The target was a GNAT family N-acetyltransferase.

Target sequence: MHNALRTASGSPHGSGPAEPAAAGDPPDPGRAARTPLAGVRVRHARADEAARILAFWRRAAEGVSISDDEDGVLRLITRDPQALLLAEWEGEPAGTVIAGFDGWRCHLYRLAVAPELRRRGVASALLAAAEERFAALGGRRGDAMVLDRNEAAHRAWQSAGYQREPQWSRWVKAL

Starting minibinder sequence: GPREAFIQKLRNLRQEYQKAKRAIIEFFNRRIAEARAAGKPQAVVERYQSLLPQFLRRAKGFYLQDVRNAIAAYLAQ

Predicted starting complex, target first:
């Protein structure tokens, strides 16, 4: 697993890695999968949606400072049109996840669900789509960065089938 | 201690529930207001009006289940 490079590029030591999930966003997959909200659709974000996605992250990541970088989101979509997944419900953003593939490893970033739609299967739908993408690219596992203090996110990721790997540490340098 | 951690867990669950409840109310009130301002058919407004209580009931149900789960976990220690 190649955690260090993703962290250095995505976060100035505090805000970026804290974002994979709001507390309680990934529900227990066994429970949430039984009652998904009808009409949720997952698609790739378009290049002209970078500002809309940033506005969504500011709302959906309450309590976490998220760097506003419209150029960065646009570069991501332009470089990899299938990486940024957007869930919609009733014509509104319901959630996002970045299913990043750097040619070597599969990484998950920016898993977020609208506060009014949490616990309705949106995160499970996004992760399923991301994992299908990773499998199609030949990926053998996906990873995410989760703040140690965010116990709800730890439980949610564990419920989604992810395991913590405490044997690694992240080393960062501002460039 | 374990008792203080349990009390804090219940407090956090209540805070998350109140946040979800506010977000649900704000979302549907906004969609109703937007539909009316845009002159949408009354059926669009009535649909959102009917969904609001359904979403609130579901959020409350999840909250009550989370509380039950927290109690069960505390008692199993």
């Amino acid at each position: 697993m190649h955690n260090a490079l993703r962290t250095a590029s995505g976060s100035p030591h505090g805000s970026g890695p804290a974002e994979p999930a709001a507390a309680g966003d990934p529900p227990d997959p066994g429970r949430a999968a039984r009652t998904p909200l009808a009409g949720v659709r997952v698609r790739h974000a378009r290049a002209d949606e970078a500002a809309r996605i940033l506005a969504f992250w500011r709302r959906a990541a309450e309590g976490v400072s998220i760097s506003d970088d419209e150029d960065g989101v646009l570069r991501l979509i332009t470089r990899d049109p299938q990486a940024l997944l957007l869930a919609e419900w009733e014509g509104e953003p319901a959630g996002t996840v970045i299913a990043g593939f750097d040619g070597w490893r599969c990484h998950l970033y920016r898993l977020a669900v609208a506060p009014e739609l949490r616990r309705r299967g949106v995160a499970s739908a996004l992760l399923a789509a991301a994992e299908e993408r990773f499998a199609a690219l030949g990926g053998r596992r996906g990873d995410a960065m989760v703040l140690d203090r965010n116990e709800a996110a730890h439980r949610a990721w564990q419920s989604a089938g992810y395991q913590r790997e405490p044997q690694w540490s992240r080393w960062v340098k501002a460039l | 201690g374990p008792r203080e951690a349990f009390i804090q867990k219940l407090r956090n669950l209540r805070q998350e529930y109140q946040k979800a409840k506010r977000a649900i109310i704000e979302f549907f009130n906004r969609r109703i207001a937007e539909a009316r301002a845009a002159g949408k058919p009354q059926a669009v407004v009535e649909r959102y009006q009917s969904l609001l209580p359904q979403f609130l009931r579901r959020a409350k149900g999840f909250y009550l289940q989370d509380v039950r789960n927290a109690i069960a976990a505390y008692l199993a220690q």

Every structure and every effect on binding described here came from computation rather than experiment.

The first round made the binder substitution F28→V, which came out far behind the starting design, the initial reference, in the prediction. On the binder's first helix, F28 had rested against target W89, and with valine the binder could not be placed reliably. The short, branched side chain probably could not reach the tryptophan as the phenyl ring had.

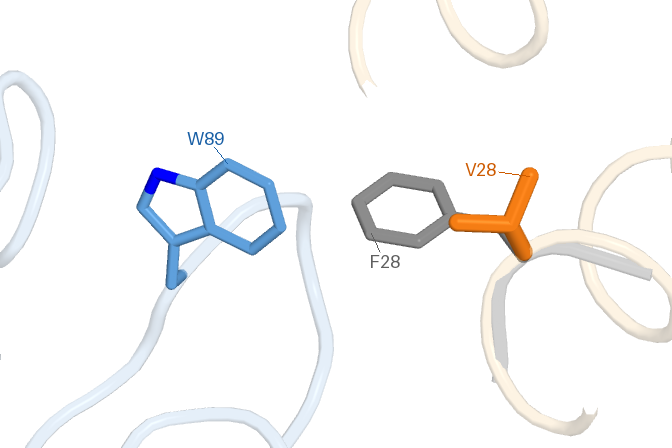
Binder F28→V is overlaid on the earlier pose beside target W89, with the old side chain in gray, the new one in orange and the target in blue. Throughout, dashed lines are the polar contacts of just the one model drawn; the text counts only contacts that most of the models share.

I24→L, one turn earlier, also fell far behind. Binder I24 had lain against target E116, whereas the variant had no dependable binding mode. Since the two side chains are equal in size and differ in branching, the fit here appeared to depend on shape.

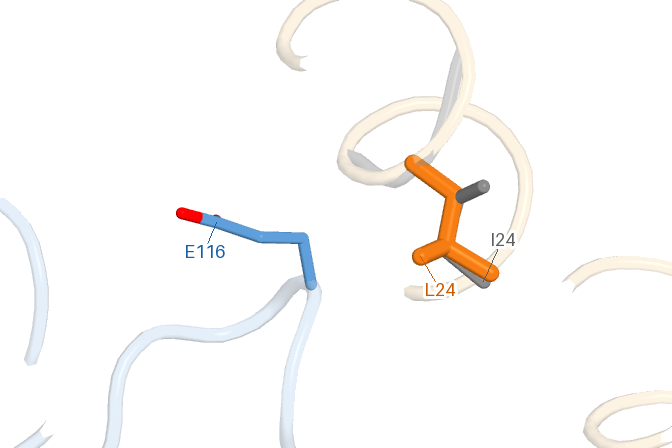
Binder I24→L is overlaid on the earlier pose beside target E116.

In the second helix, R58→W left the design far behind the reference. Binder R58 had touched target R120 despite their shared positive charge. Tryptophan removed that repulsion but gave no trustworthy complex, perhaps because its bulky ring suited this charged surface poorly.

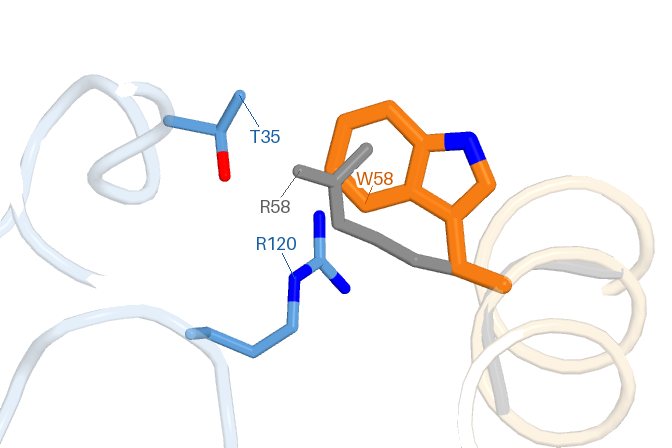
Binder R58→W is superimposed on the earlier pose with target T35 and R120.

The prediction put F27→Y far behind in the fourth round. From the first helix, binder F27 had nestled against target W89, E92 and E116, and the variant could not be positioned with confidence. Tyrosine adds only a hydroxyl, so that group may have lacked room or been costly to shield from water.

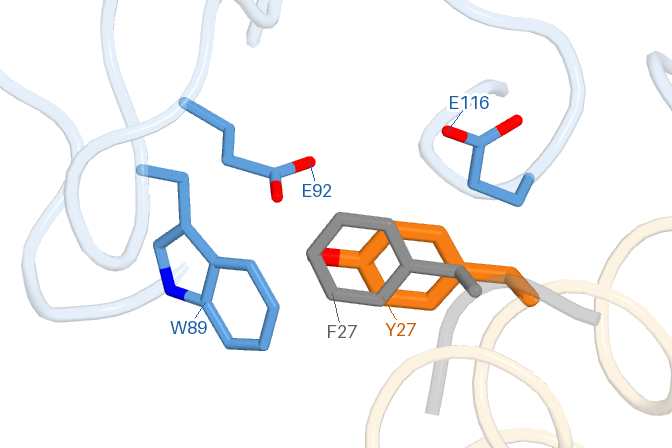
Binder F27→Y is shown with target W89, E92 and E116.

F55→E likewise trailed by a wide margin. Binder F55, in the second helix, had contacted target L37, W89, L117 and R120, and no reliable arrangement emerged with glutamate. Any attraction to the arginine was presumably outweighed by trading an aromatic ring for a charge in a largely hydrophobic patch.

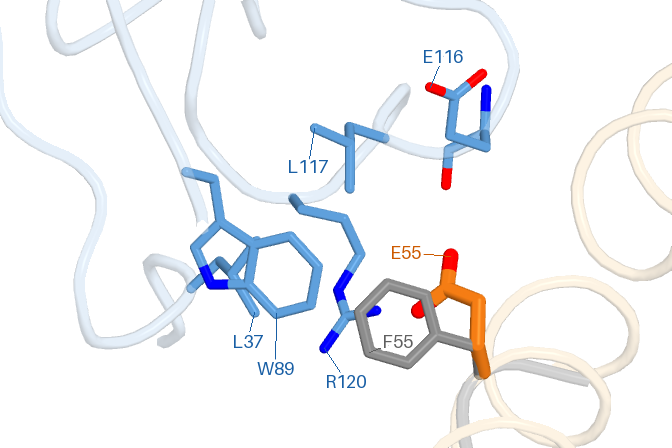
Binder F55→E is overlaid on the earlier pose among target L37, W89, E116, L117 and R120.

The sixth round, A20→W, finished about level with the reference and was not kept. In the first helix, binder A20 had only grazed target P115, while tryptophan hydrogen-bonded to that residue's backbone and leaned on target R118 and R119. The binder moved, bringing its R58 against target A33 and into hydrogen bonds with the backbones of target A33 and R119. The contacts did not explain why these additions brought no predicted gain.

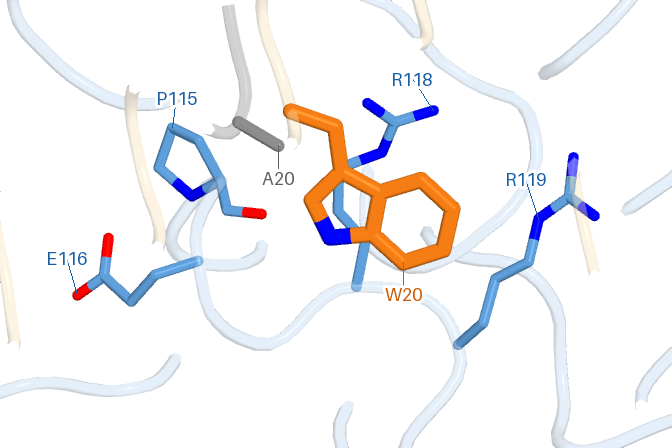
Binder A20→W is shown with target P115, E116, R118 and R119.

With R31→D, the design dropped far behind. Binder R31, in the first helix, had lain against target E90, hydrogen-bonded to its backbone and formed a salt bridge with target E92. Aspartate left the placement uncertain, probably because it could not donate that hydrogen bond and presented a negative charge to an acidic surface.

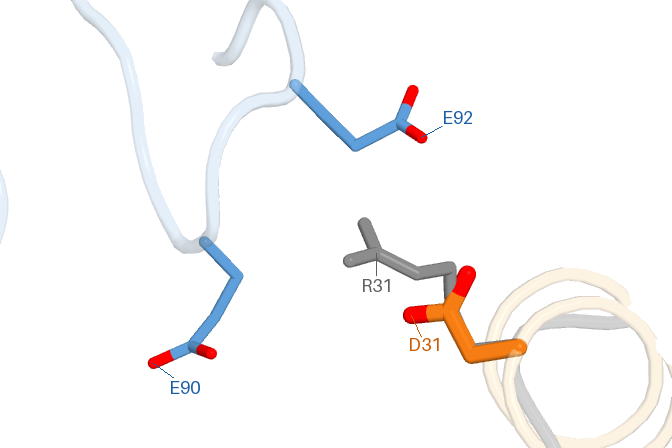
Binder R31→D is superimposed on the earlier pose with target E90 and E92.

F28→W came out far behind in the eighth round. The contact of binder F28 with target W89 gave way to a complex too uncertain to interpret. Aromatic character alone seemed insufficient, and together with the valine result this suggested a space matched to phenylalanine.

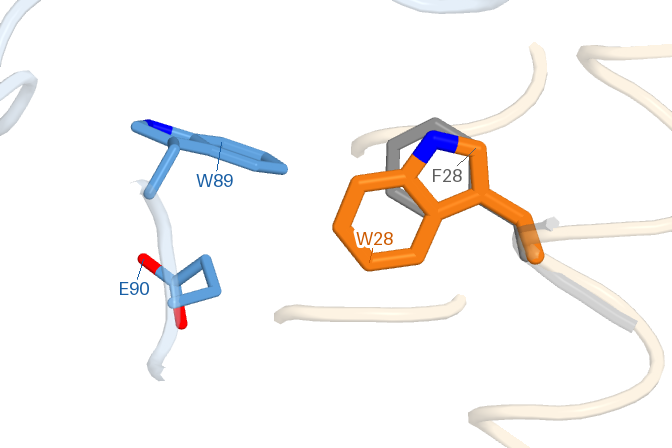
Binder F28→W is overlaid on the earlier pose beside target W89 and E90.

R31→K came out ahead in the prediction and became the reference. Lysine kept the hydrogen bond to the backbone of target E90 and the salt bridge with target E92, although it no longer pressed against E90. Read alongside aspartate, this implied that the position needed a positive hydrogen-bond donor. Lysine's smaller head group may have fitted more easily, but the contacts did not establish why it outdid arginine.

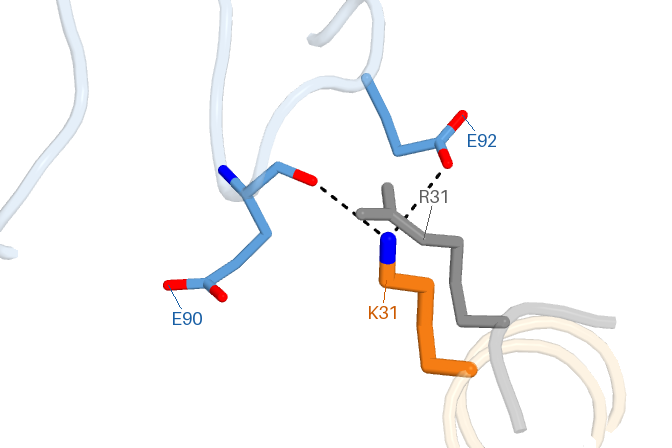
Binder R31→K is shown with target E90 and E92.

Added to that reference, E34→S made no appreciable difference and was set aside. Binder E34, late in the first helix, had sat near the similarly charged target E92, and serine made no lasting contact. The repulsion had apparently cost little.

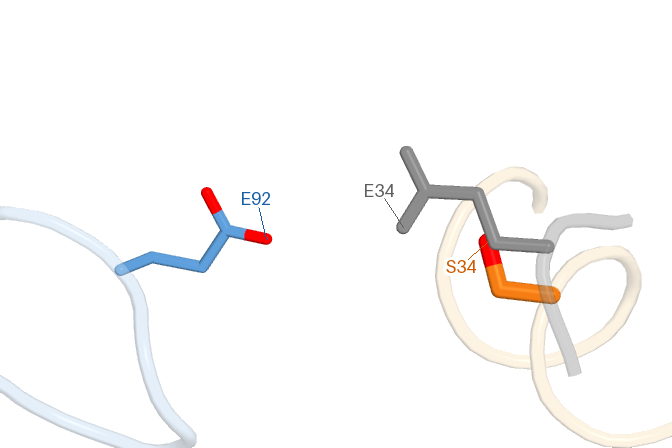
Binder E34→S is shown with target E92.

In the eleventh round, A23→Q landed far behind. Binder A23, in the first helix, had fitted against target P115 and E116, and glutamine retained only the proline contact. The binder shifted, and a new backbone hydrogen bond between its F55 and target R120 did not compensate. The longer side chain probably prevented the helix from seating closely against this target loop.

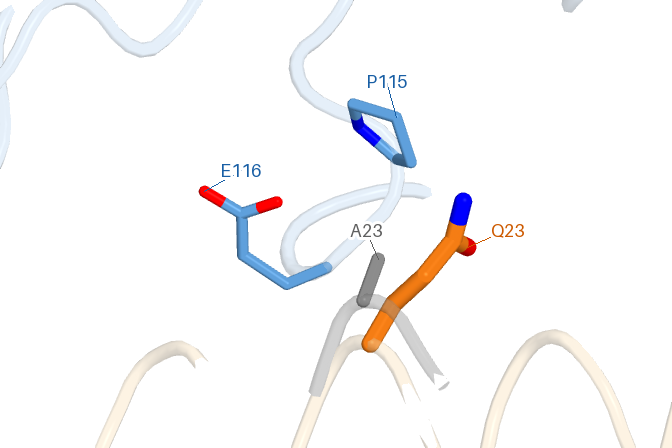
Binder A23→Q is shown with target P115 and E116.

R58→D moved the design ahead and was carried forward with K31 as the new reference. Where binder R58 had faced the like charge of target R120, aspartate lay against that residue and formed salt bridges with it and target R34 as the binder repositioned. Turning repulsion into attraction plausibly explained the gain, since the uncharged tryptophan had offered no such pairing.

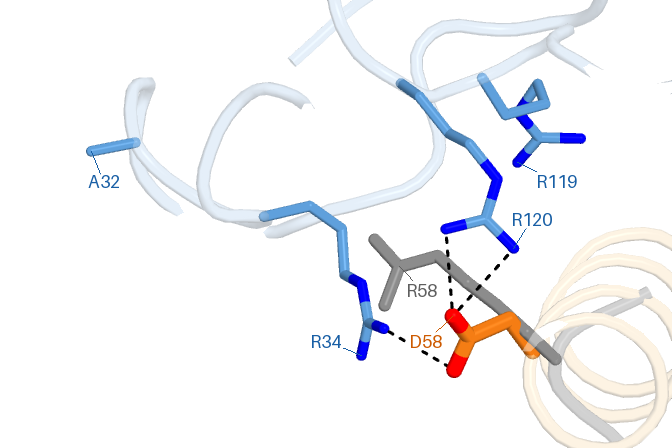
Binder R58→D is shown with target A32, R34, R119 and R120.

Against this reference, A23→L fell far behind. Like glutamine, leucine kept contact with target P115, lost target E116 and displaced the binder. The same result from a polar and a hydrophobic side chain pointed to size as the likely constraint.

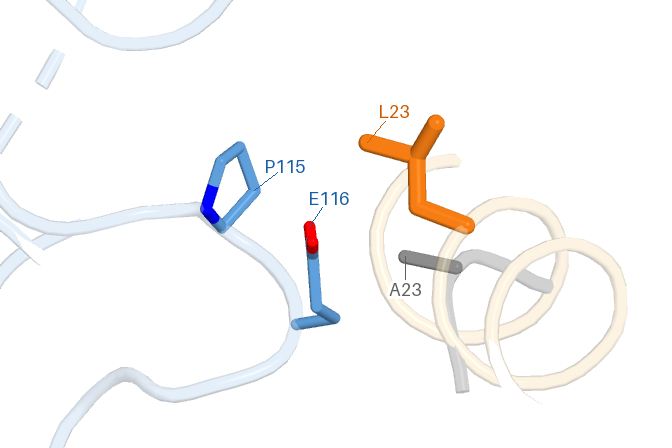
Binder A23→L is shown with target P115 and E116.

The fourteenth round, F28→L, came out behind. Leucine did not sustain the contact that binder F28 had made with target W89, and the binder changed position. The setback was smaller than with valine or tryptophan, although those were tested on a different reference. All three results were consistent with a phenyl ring being the best match for target W89.

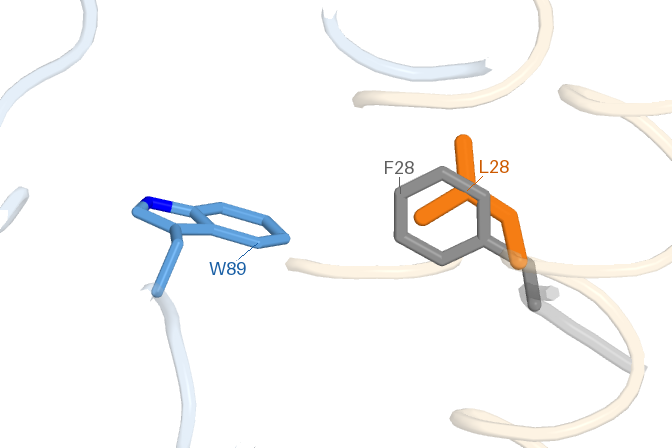
Binder F28→L is shown with target W89.

F62→E put the design far behind in the prediction. In the second helix, binder F62 had lain against target R34 and R119, whereas glutamate touched target R31 and R119 without forming a salt bridge. In the altered arrangement, binder L51 and F55 lost target W89, and binder K19 approached the positive target R118. The ring may have supplied a flat surface for the arginines and so held the helix in place, which an opposite charge did not do.

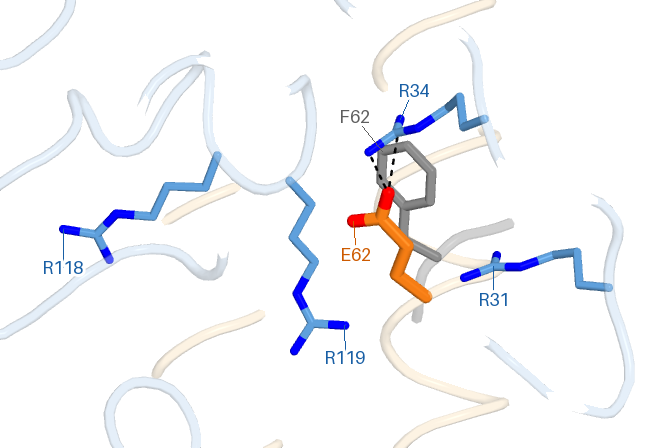
Binder F62→E is shown with target R31, R34, R118 and R119.

E34→L ran roughly even with the reference and was not retained. Leucine removed the negative charge near target E92 but found no steady partner, while binder K19 came against target P115 and near the positive target R118. As with serine, the result suggested that binder position 34 contributed little.

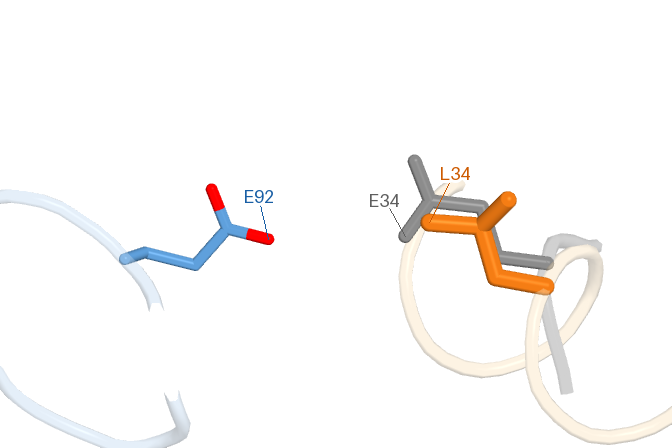
Binder E34→L is shown with target E92.

The best design overall carried R31→K/R58→D. It came out far ahead of the starting design in the prediction, with a confidently modelled interface.

Final minibinder sequence: GPREAFIQKLRNLRQEYQKAKRAIIEFFNRKIAEARAAGKPQAVVERYQSLLPQFLRDAKGFYLQDVRNAIAAYLAQ

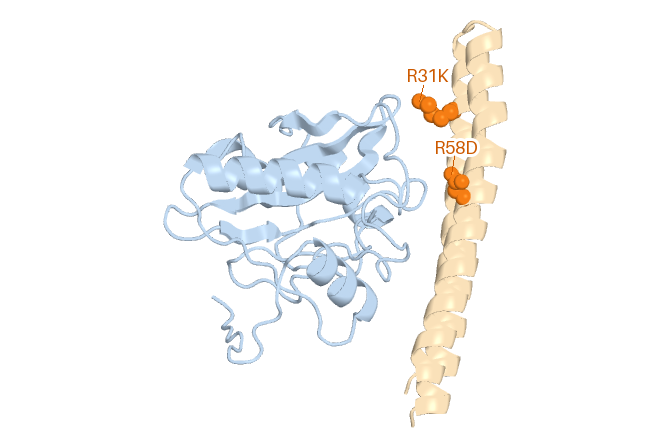
The whole final complex is shown with the target in pale blue, the binder in pale orange and the R31→K/R58→D side chains as orange spheres.

Taken together, the predictions favored a closely fitted hydrophobic core flanked by complementary charges. The core called for phenylalanine at binder positions 27, 28 and 55 around target W89, a small alanine at 23 against target P115 and E116, and isoleucine at 24 against target E116. The acidic target E90 and E92 were best met by lysine at binder position 31, and the basic target R34 and R120 by aspartate at 58, while position 62 preferred phenylalanine despite its arginine neighbours. Further modelled contacts, including binder R30 with target E92, binder R47 and Y48 with target E90, and binder D66 with target R119, were never tested by substitution.

Binder positions 20 and 34 tolerated the changes tried, without benefit. The predictions argued against enlarging binder A23, reshaping I24, F27 or F28 even modestly, placing a bulky ring at 58, or introducing an acidic side chain at 31, 55 or 62.